Designing a minibinder for an Acinetobacter PemK/MazF toxin

The target is a type II toxin-antitoxin system PemK/MazF family toxin from Acinetobacter.

Target sequence: MSEWKAEAGDAFFCQAGPKEHLFVVLFDPDTYPNEGYGKRLCIVSVNFTSVTIEKKIDPACIIEAGEHPFIQHQSFVLYERIQIMDHQHVCNCVNTGVYRPATKVSVELLDRIICGIQDSSFTPRKFKKLLK

Starting binder: MEDDEDDFEEQFSRNLARELYFMRKNGASPEKIRLVVEDFIKSVGEEGFEQALELMAEEDIDFDI

Predicted complex (target, then binder):
């Protein structure tokens, strides 16, 4: 497998809760460098969760089962949990197998996810400012 | 040139703390945990790792949510 470089649409599994979660890189690296850690190269990512009766649904980006191989139930994007991550660390973890790479998200789905950043009322204000 | 208003640095430490908590809870091997920690220190820094340890000790409530 070629080197995984965290390009826009790349996806990976990370242990961010009781189960591994599917994360998607939203923008190519260096789009939003983090100045707080010596101008480090960063990525911005989101993950998904299934629509259930117990959850407050964020309607900004609803994903139907099968729009991605690992999204097997109707889901929504957790914009509330949008994250900035260190590019080098994520790449190293994927390339060593600690984070499991997943199928790249289609361009069409990625565009919908990105558009939802500003549309969602759950996206933290500092991310709305950063990502205009 | 951006400064203290760009407080994403704590997020790296918080993400690591959450990740380590669940890796240990799910029985991840000591080797896998070591690889994550060693790479984090190399890529992000020891101060960020120390902050993550402090968060793990203080923030059991956040990990239970």
């Amino acid at each position: 497998m070629s080197e995984w470089k965290a390009e826009a649409g790349d996806a990976f599994f990370c242990q961010a809760g009781p189960k591994e979660h599917l994360f998607v890189v939203l923008f190519d690296p260096d789009t939003y460098p983090n100045e707080g850690y010596g101008k480090r190269l960063c990525i911005v990512s989101v993950n998904f969760t299934s629509v259930t009766i117990e959850k407050k649904i964020d309607p900004a980006c609803i994903i139907e089962a099968g729009e991605h191989p690992f999204i097997q139930h109707q889901s929504f994007v957790l914009y509330e949990r949008i994250q900035i991550m260190d590019h080098q660390h994520v790449c190293n973890c994927v390339n060593t197998g600690v984070y499991r790479p997943a199928t790249k998200v289609s361009v069409e789905l990625l565009d919908r996810i990105i558009c939802g950043i500003q549309d969602s009322s759950f996206t933290p204000r500092k991310f709305k400012k950063l990502l205009k | 040139m951006e400064d203290d208003e760009d407080d994403f640095e704590e997020q790296f430490s918080r993400n690591l703390a959450r990740e380590l908590y669940f890796m240990r809870k799910n029985g991840a091997s000591p080797e896998k945990i070591r690889l994550v920690v060693e790479d984090f220190i190399k890529s992000v820094g020891e101060e960020g790792f120390e902050q993550a340890l402090e968060l793990m000790a203080e923030e059991d409530i956040d990990f239970d949510i």

All structures here are computer models, and every effect on binding is predicted from them rather than measured.

Problem 1. In the starting binder, our first baseline, D7 only grazes target K126. What does the swap D7W do? Solution. It is predicted to improve binding, and the variant becomes the baseline. W7 lies against target I84, K126, F127 and L130, taking over the K126 and F127 contacts from binder F8. This largely hydrophobic patch probably suits a broad indole ring better than a short carboxylate.

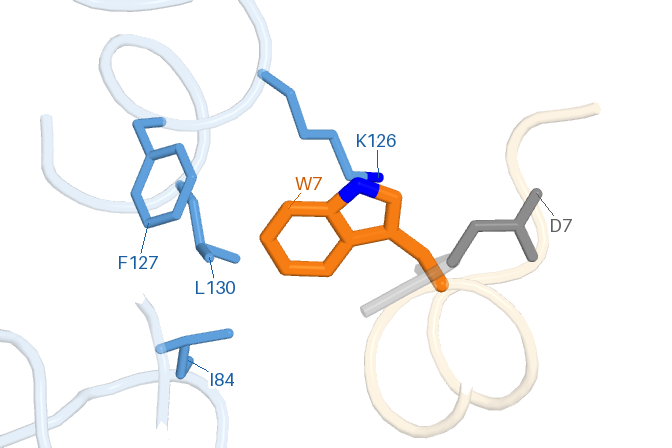
D7W beside target I84, K126, F127 and L130, with the old side chain gray, the new one orange and target residues blue. Each close-up shows one of several predicted models, with close polar atoms joined by dashes; the text goes by what most predictions agree on, which may be fewer bonds.

Problem 2. Binder V44 rests against target D86. How does V44K fare? Solution. The variant is predicted to bind much more weakly, so valine stays. K44 forms a salt bridge with target D86 but also brings its positive charge close to target R40, while binder F40 and S43 lose their packing against target H89. Repulsion and the longer side chain may outweigh the new ion pair.

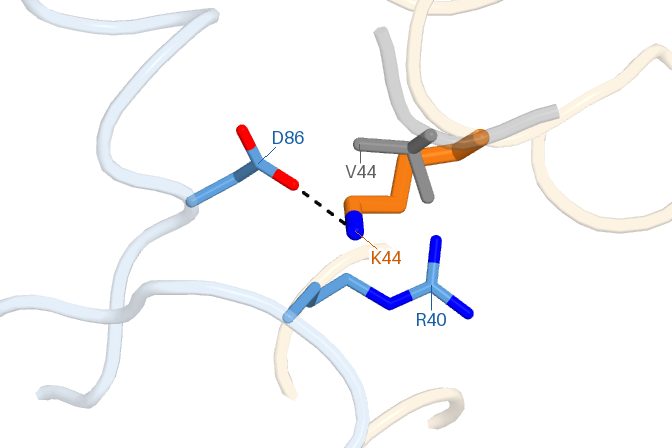
V44K with target R40 and D86.

Problem 3. What if the same valine, next to target D86, undergoes V44S? Solution. Predicted binding is about the same, and the baseline stands. S44 hydrogen-bonds to target R40. The packing against target H89 is lost here too, which suggests that lysine's penalty comes from its charge or size.

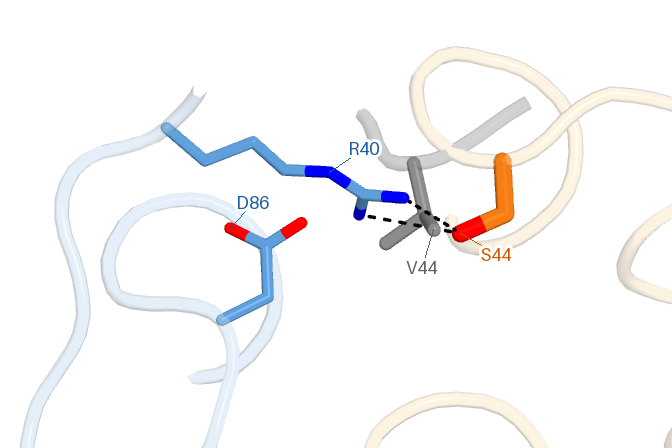
V44S with target R40 and D86.

Problem 4. Binder E2 has no stable contact, R18 hydrogen-bonds to the backbone of target A16 near target R81, and binder F40 leans on target H89. What follows from E2G, R18N and F40T? Solution. They are predicted to impair binding severely and are dropped. The model cannot place the binder reliably, so there are no new contacts to read. Shortening two interface side chains is a plausible cause.

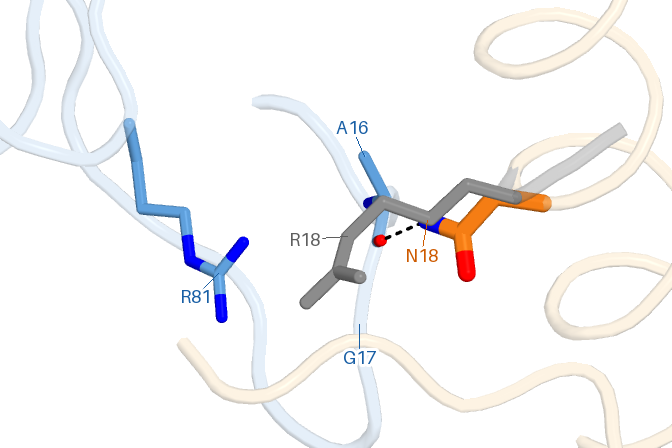
R18N with target A16, G17 and R81.

Problem 5. Binder F8 touches target Y32, Y37, C42, I84 and L130, and binder D39 hydrogen-bonds to target H89 and N92. Binder V36 skims target H89 and V98, as binder D64 does target R81. What do F8Y, V36L, D39S and D64E do? Solution. The variant is predicted to bind more tightly and becomes the baseline. Y8 keeps target Y37, C42 and I84, L36 settles against target V98, and E64 has no lasting partner. S39 retains both hydrogen bonds and adds one to the backbone of target H89. The binder's second helix may fit more closely, though no single swap can be credited.

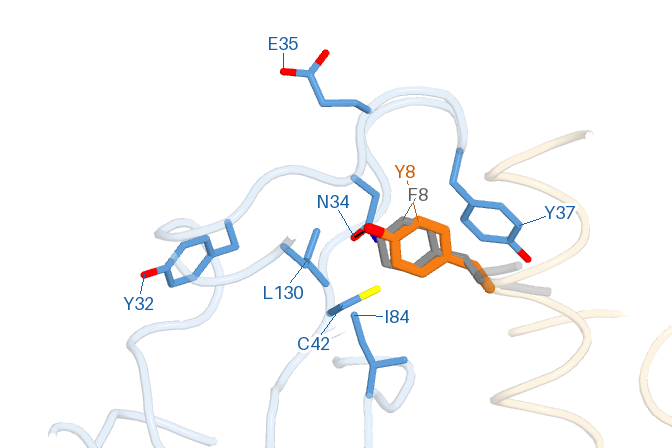
F8Y among target Y32, Y37, C42, I84 and L130.

Problem 6. Binder E9 has no stable contact, E19 touches target C14 and hydrogen-bonds to target Y99, and binder K32 lies along target V98. How do E9Y, E19M and K32E fare? Solution. Much weaker binding is predicted, and the baseline holds. Y9 reaches target Y37, but M19 meets target C14, Q15 and Y99 without the hydrogen bond, and E32 scarcely reaches target V98. Either loss could contribute.

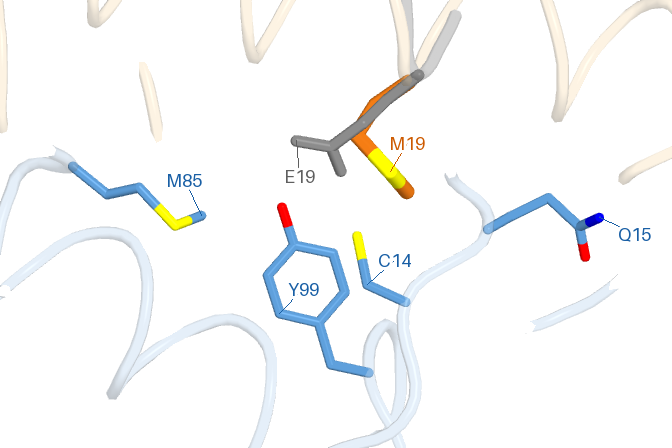
E19M with target C14, Q15, M85 and Y99.

Problem 7. Binder M1 and F63 sit in loops without persistent contacts, while E19 meets target C14 and Y99. What is the effect of M1S, E19Q and F63D? Solution. The set is predicted to improve binding and is carried forward. Q19 preserves both contacts, including the hydrogen bond to target Y99. S1 remains free, D63 brushes target P18, and binder E5 gains a salt bridge with target R40. A neutral amide may cost less to bury than a carboxylate, but that swap is not isolated.

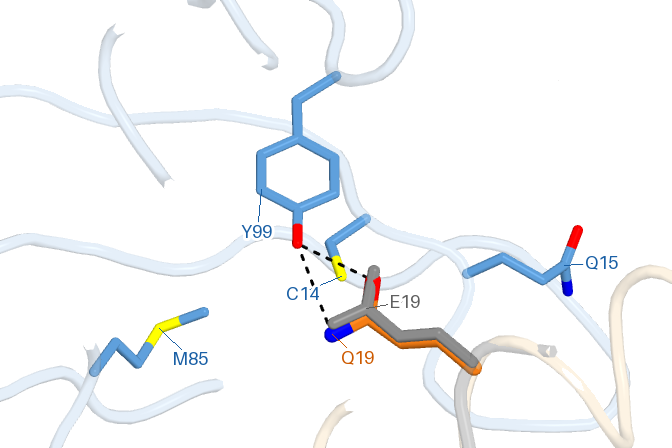
E19Q with target C14, Q15, M85 and Y99.

Problem 8. Binder F12 covers target Y37, I84, M85 and D86. The binder's Q19 bonds to target Y99, its F40 meets target H89, and its I65 grazes target L78 and R81. What happens with F12T, Q19T, F40Y and I65L? Solution. This variant is predicted to bind far more weakly and is set aside. T12 hydrogen-bonds to target R40 but gives up target Y37, and T19 loses target C14 and the bond to target Y99. Y40 keeps the old contacts, and L65 stays peripheral. The two threonines may be too short for their sites.

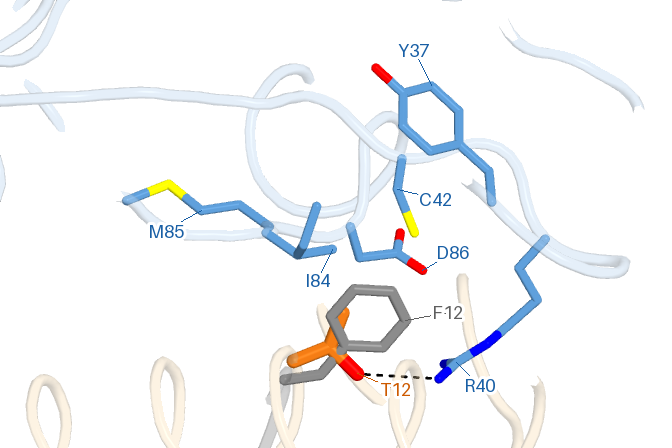
F12T with target Y37, R40, I84, M85 and D86.

Problem 9. Binder Y8 contacts target N34, G36, Y37, C42 and I84. The binder's Q11 touches target I84, its R18 bonds to target A16, and its S43 meets target Q88, H89 and N92. What do Y8F, Q11M, R18V and S43L do? Solution. They are predicted to impair binding greatly, so none is kept. M11 adds target Q83 and F127, but F8 loses target N34 and C42, V18 lacks arginine's hydrogen bond, and L43 shifts to target Y37, R40 and D86. The added hydrophobic surface apparently fails to replace the lost polar contacts.

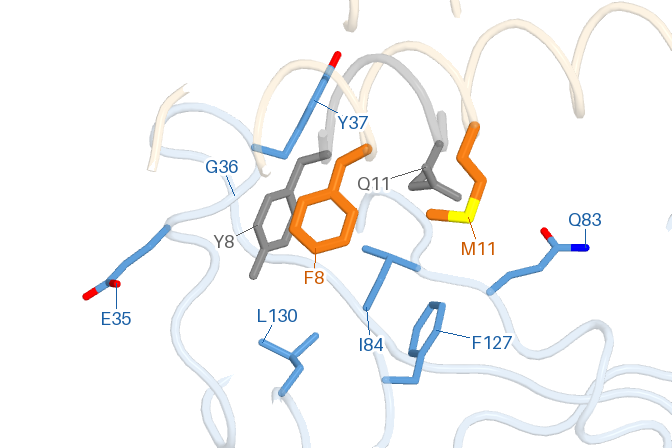
Y8F and Q11M with target G36, Y37, Q83, I84 and F127.

Problem 10. Binder Y8 has those same neighbors, M23 touches target Q15, and binder I65 skims target L78 and R81. How about Y8F, M23Y and I65Y? Solution. Binding is predicted to weaken, and the baseline remains. F8 trades target N34, Y37 and C42 for target K126, F127 and L130, while binder W7 loses target L130. Y23 hydrogen-bonds to the backbones of target Q15 and V98, and Y65 makes only glancing contact. Competition between binder F8 and W7 for one patch is a possible cause.

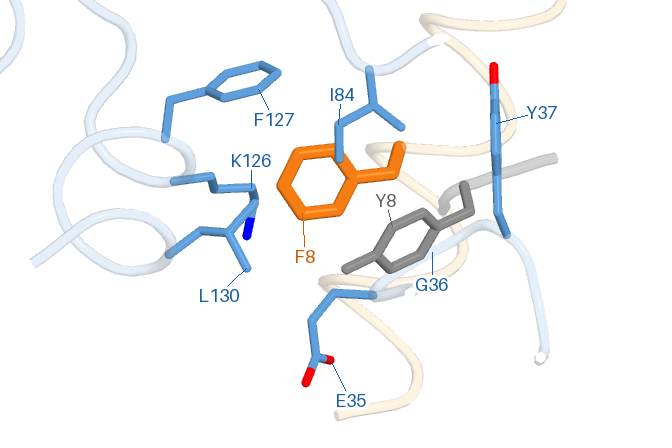
Y8F with target G36, Y37, I84, K126, F127 and L130.

Problem 11. Binder E9 and K32 form salt bridges with target R40 and E20, respectively. Binder F12 spans target Y37 and I84 through D86, and binder F40 meets target H89. What comes of E9N, F12M, K32R and F40L? Solution. The variant is predicted to bind much more weakly and is discarded. R32 keeps its bridge, but N9 offers target R40 only a hydrogen bond. M12 loses target Y37 and I84, and L40 hardly reaches target H89. Flat rings probably cover these surfaces better, although the lost charge may also matter.

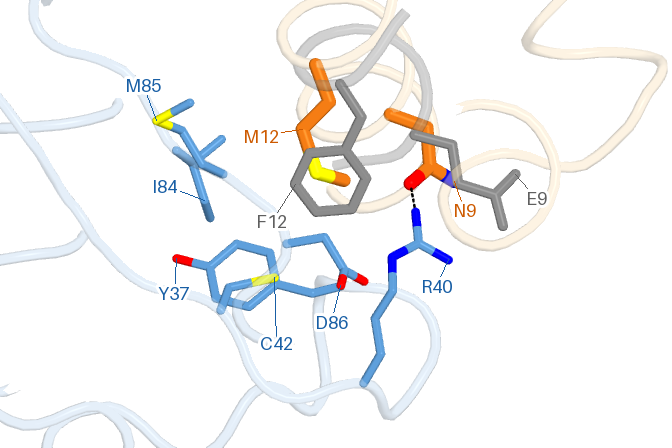
F12M and E9N with target Y37, R40, I84, M85 and D86.

Problem 12. Binder F22 lies across target A16, G17 and P18, binder S39 bonds to target H89 and N92, and binder I65 brushes target L78 and R81. What do F22Q, S39A and I65T change? Solution. They are predicted to impair binding and are not retained. Q22 holds only target G17, A39 has no hydroxyl for hydrogen bonding, and T65 stays marginal. Either of the first two changes could explain the decline.

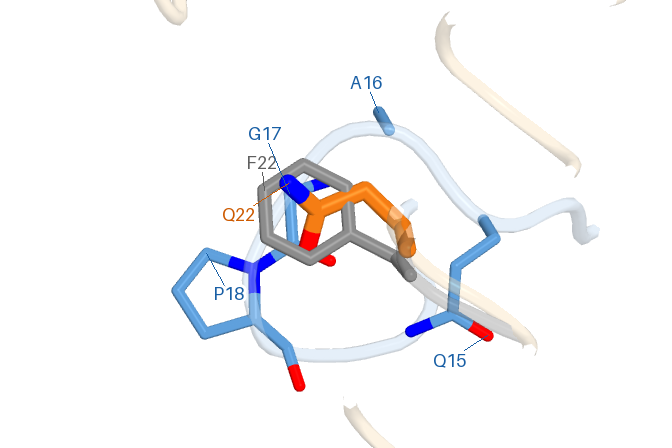
F22Q along target Q15, A16, G17 and P18.

Problem 13. Binder L36 nestles against target V98 and Y99. What does L36Y do? Solution. This swap alone is predicted to impair binding sharply, so leucine stays. Y36 keeps both neighbors and adds target H89 and C93, but binder N15 and R18 lose packing against target Q83 and A16. The bulky ring may nudge the first helix out of position.

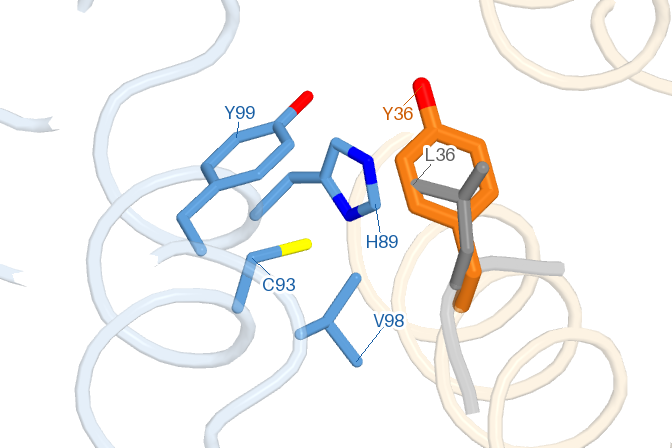
L36Y with target H89, C93, V98 and Y99.

Problem 14. Binder F22 covers the target loop from A16 to P18. How does F22W compare? Solution. Predicted binding hardly changes, and phenylalanine is kept. W22 still covers target G17 and P18, suggesting that either ring serves. Binder E5 loses its bridge to target R40 and binder R18 its bond to target A16, so neither interaction appears essential.

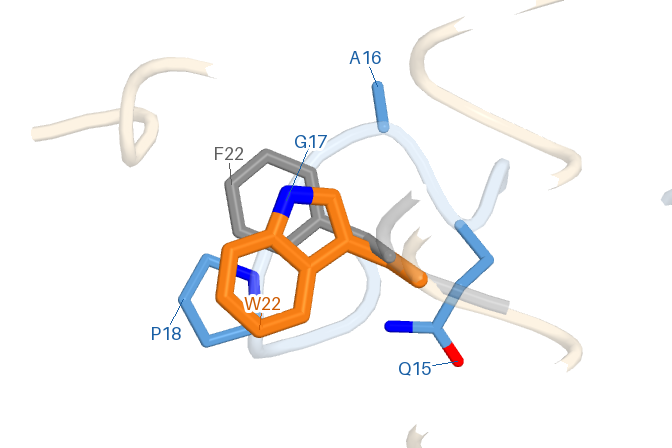
F22W along target Q15, A16, G17 and P18.

Problem 15. Binder Q19 touches target C14 and hydrogen-bonds to target Y99. What follows from Q19I? Solution. Far weaker binding is predicted, and glutamine stays. No reliable bound arrangement emerges, so contacts cannot explain the result. Still, isoleucine cannot make that hydrogen bond, which is also missing from the methionine and threonine variants, so the site probably needs both reach and a polar tip.

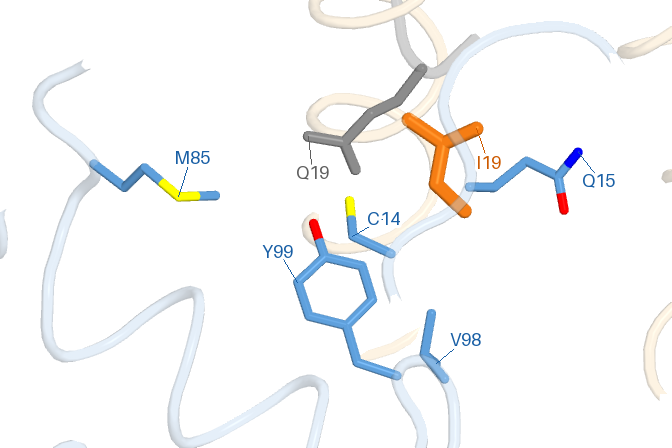
Q19I with target C14, Q15, M85, V98 and Y99.

Problem 16. Binder M23 rests on target Q15. What does M23Y do alone? Solution. It is predicted to leave binding about the same and is not adopted. Y23 bonds to the backbones of target Q15 and V98, perhaps offset by binder N26 losing its bond to target P18. The decline in Problem 10 therefore more likely involves Y8F, I65Y or the combination.

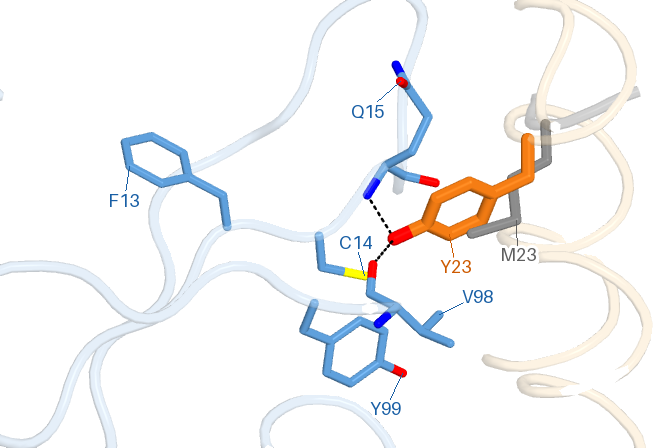
M23Y with target Q15, V98 and Y99.

Problem 17. Binder S1 is unengaged, D4 touches target G36, and binder D62 grazes target R81. Binder S43 meets target Q88 and H89 and bonds to target N92. What do S1G, D4P, S43T and D62S do? Solution. The variant is predicted to bind about as tightly, leaving the baseline in place. P4 keeps target G36, and G1 and S62 have no regular partners. T43 keeps target Q88 and H89, with a backbone bond to target R40 replacing the bond to target N92. A small hydroxyl side chain seems sufficient here.

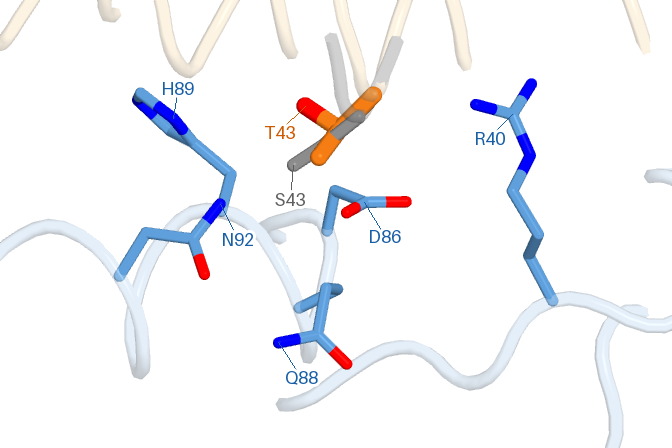
S43T with target R40, Q88, H89 and N92.

The best design is the variant from Problem 7, which carries M1S, D7W, F8Y, E19Q, V36L, D39S, F63D and D64E. Its interface is modelled with confidence, and it is predicted to bind far more tightly than the start.

Final binder: SEDDEDWYEEQFSRNLARQLYFMRKNGASPEKIRLLVESFIKSVGEEGFEQALELMAEEDIDDEI

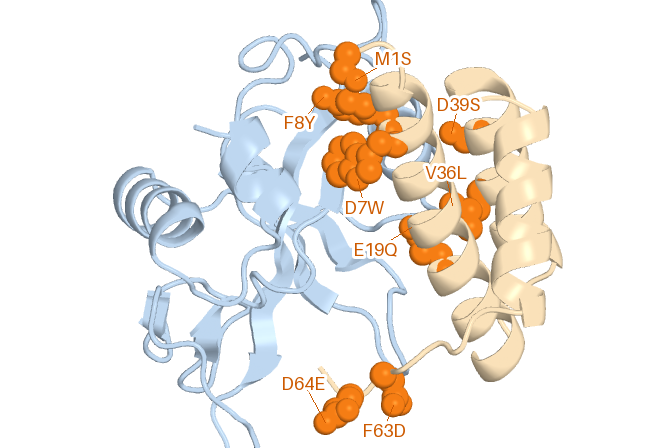
The final complex, with the target pale blue, the binder pale orange and side chains that differ from the start as orange spheres.

On the binder's first helix, the predictions favor aromatic residues around target I84: tryptophan at position 7 facing target F127 and L130, with tyrosine at 8 and phenylalanine at 12 toward target Y37. Only the tryptophan's benefit is isolated. They also favor a long polar side chain at 19, such as glutamine, that can hydrogen-bond to target Y99, and a ring at 22 over target G17 and P18.

On the second helix, they favor leucine at 36 against target V98, and serine at 39, phenylalanine at 40 and serine or threonine at 43 around target H89, though most of this evidence comes from grouped swaps. Position 44 accepts a small residue, valine or serine. The clearest things to avoid are isoleucine at 19, bulky tyrosine at 36 and lysine at 44 beside target R40. Added contacts alone do not ensure tighter predicted binding, so each gain must be weighed against what the rest of the interface loses.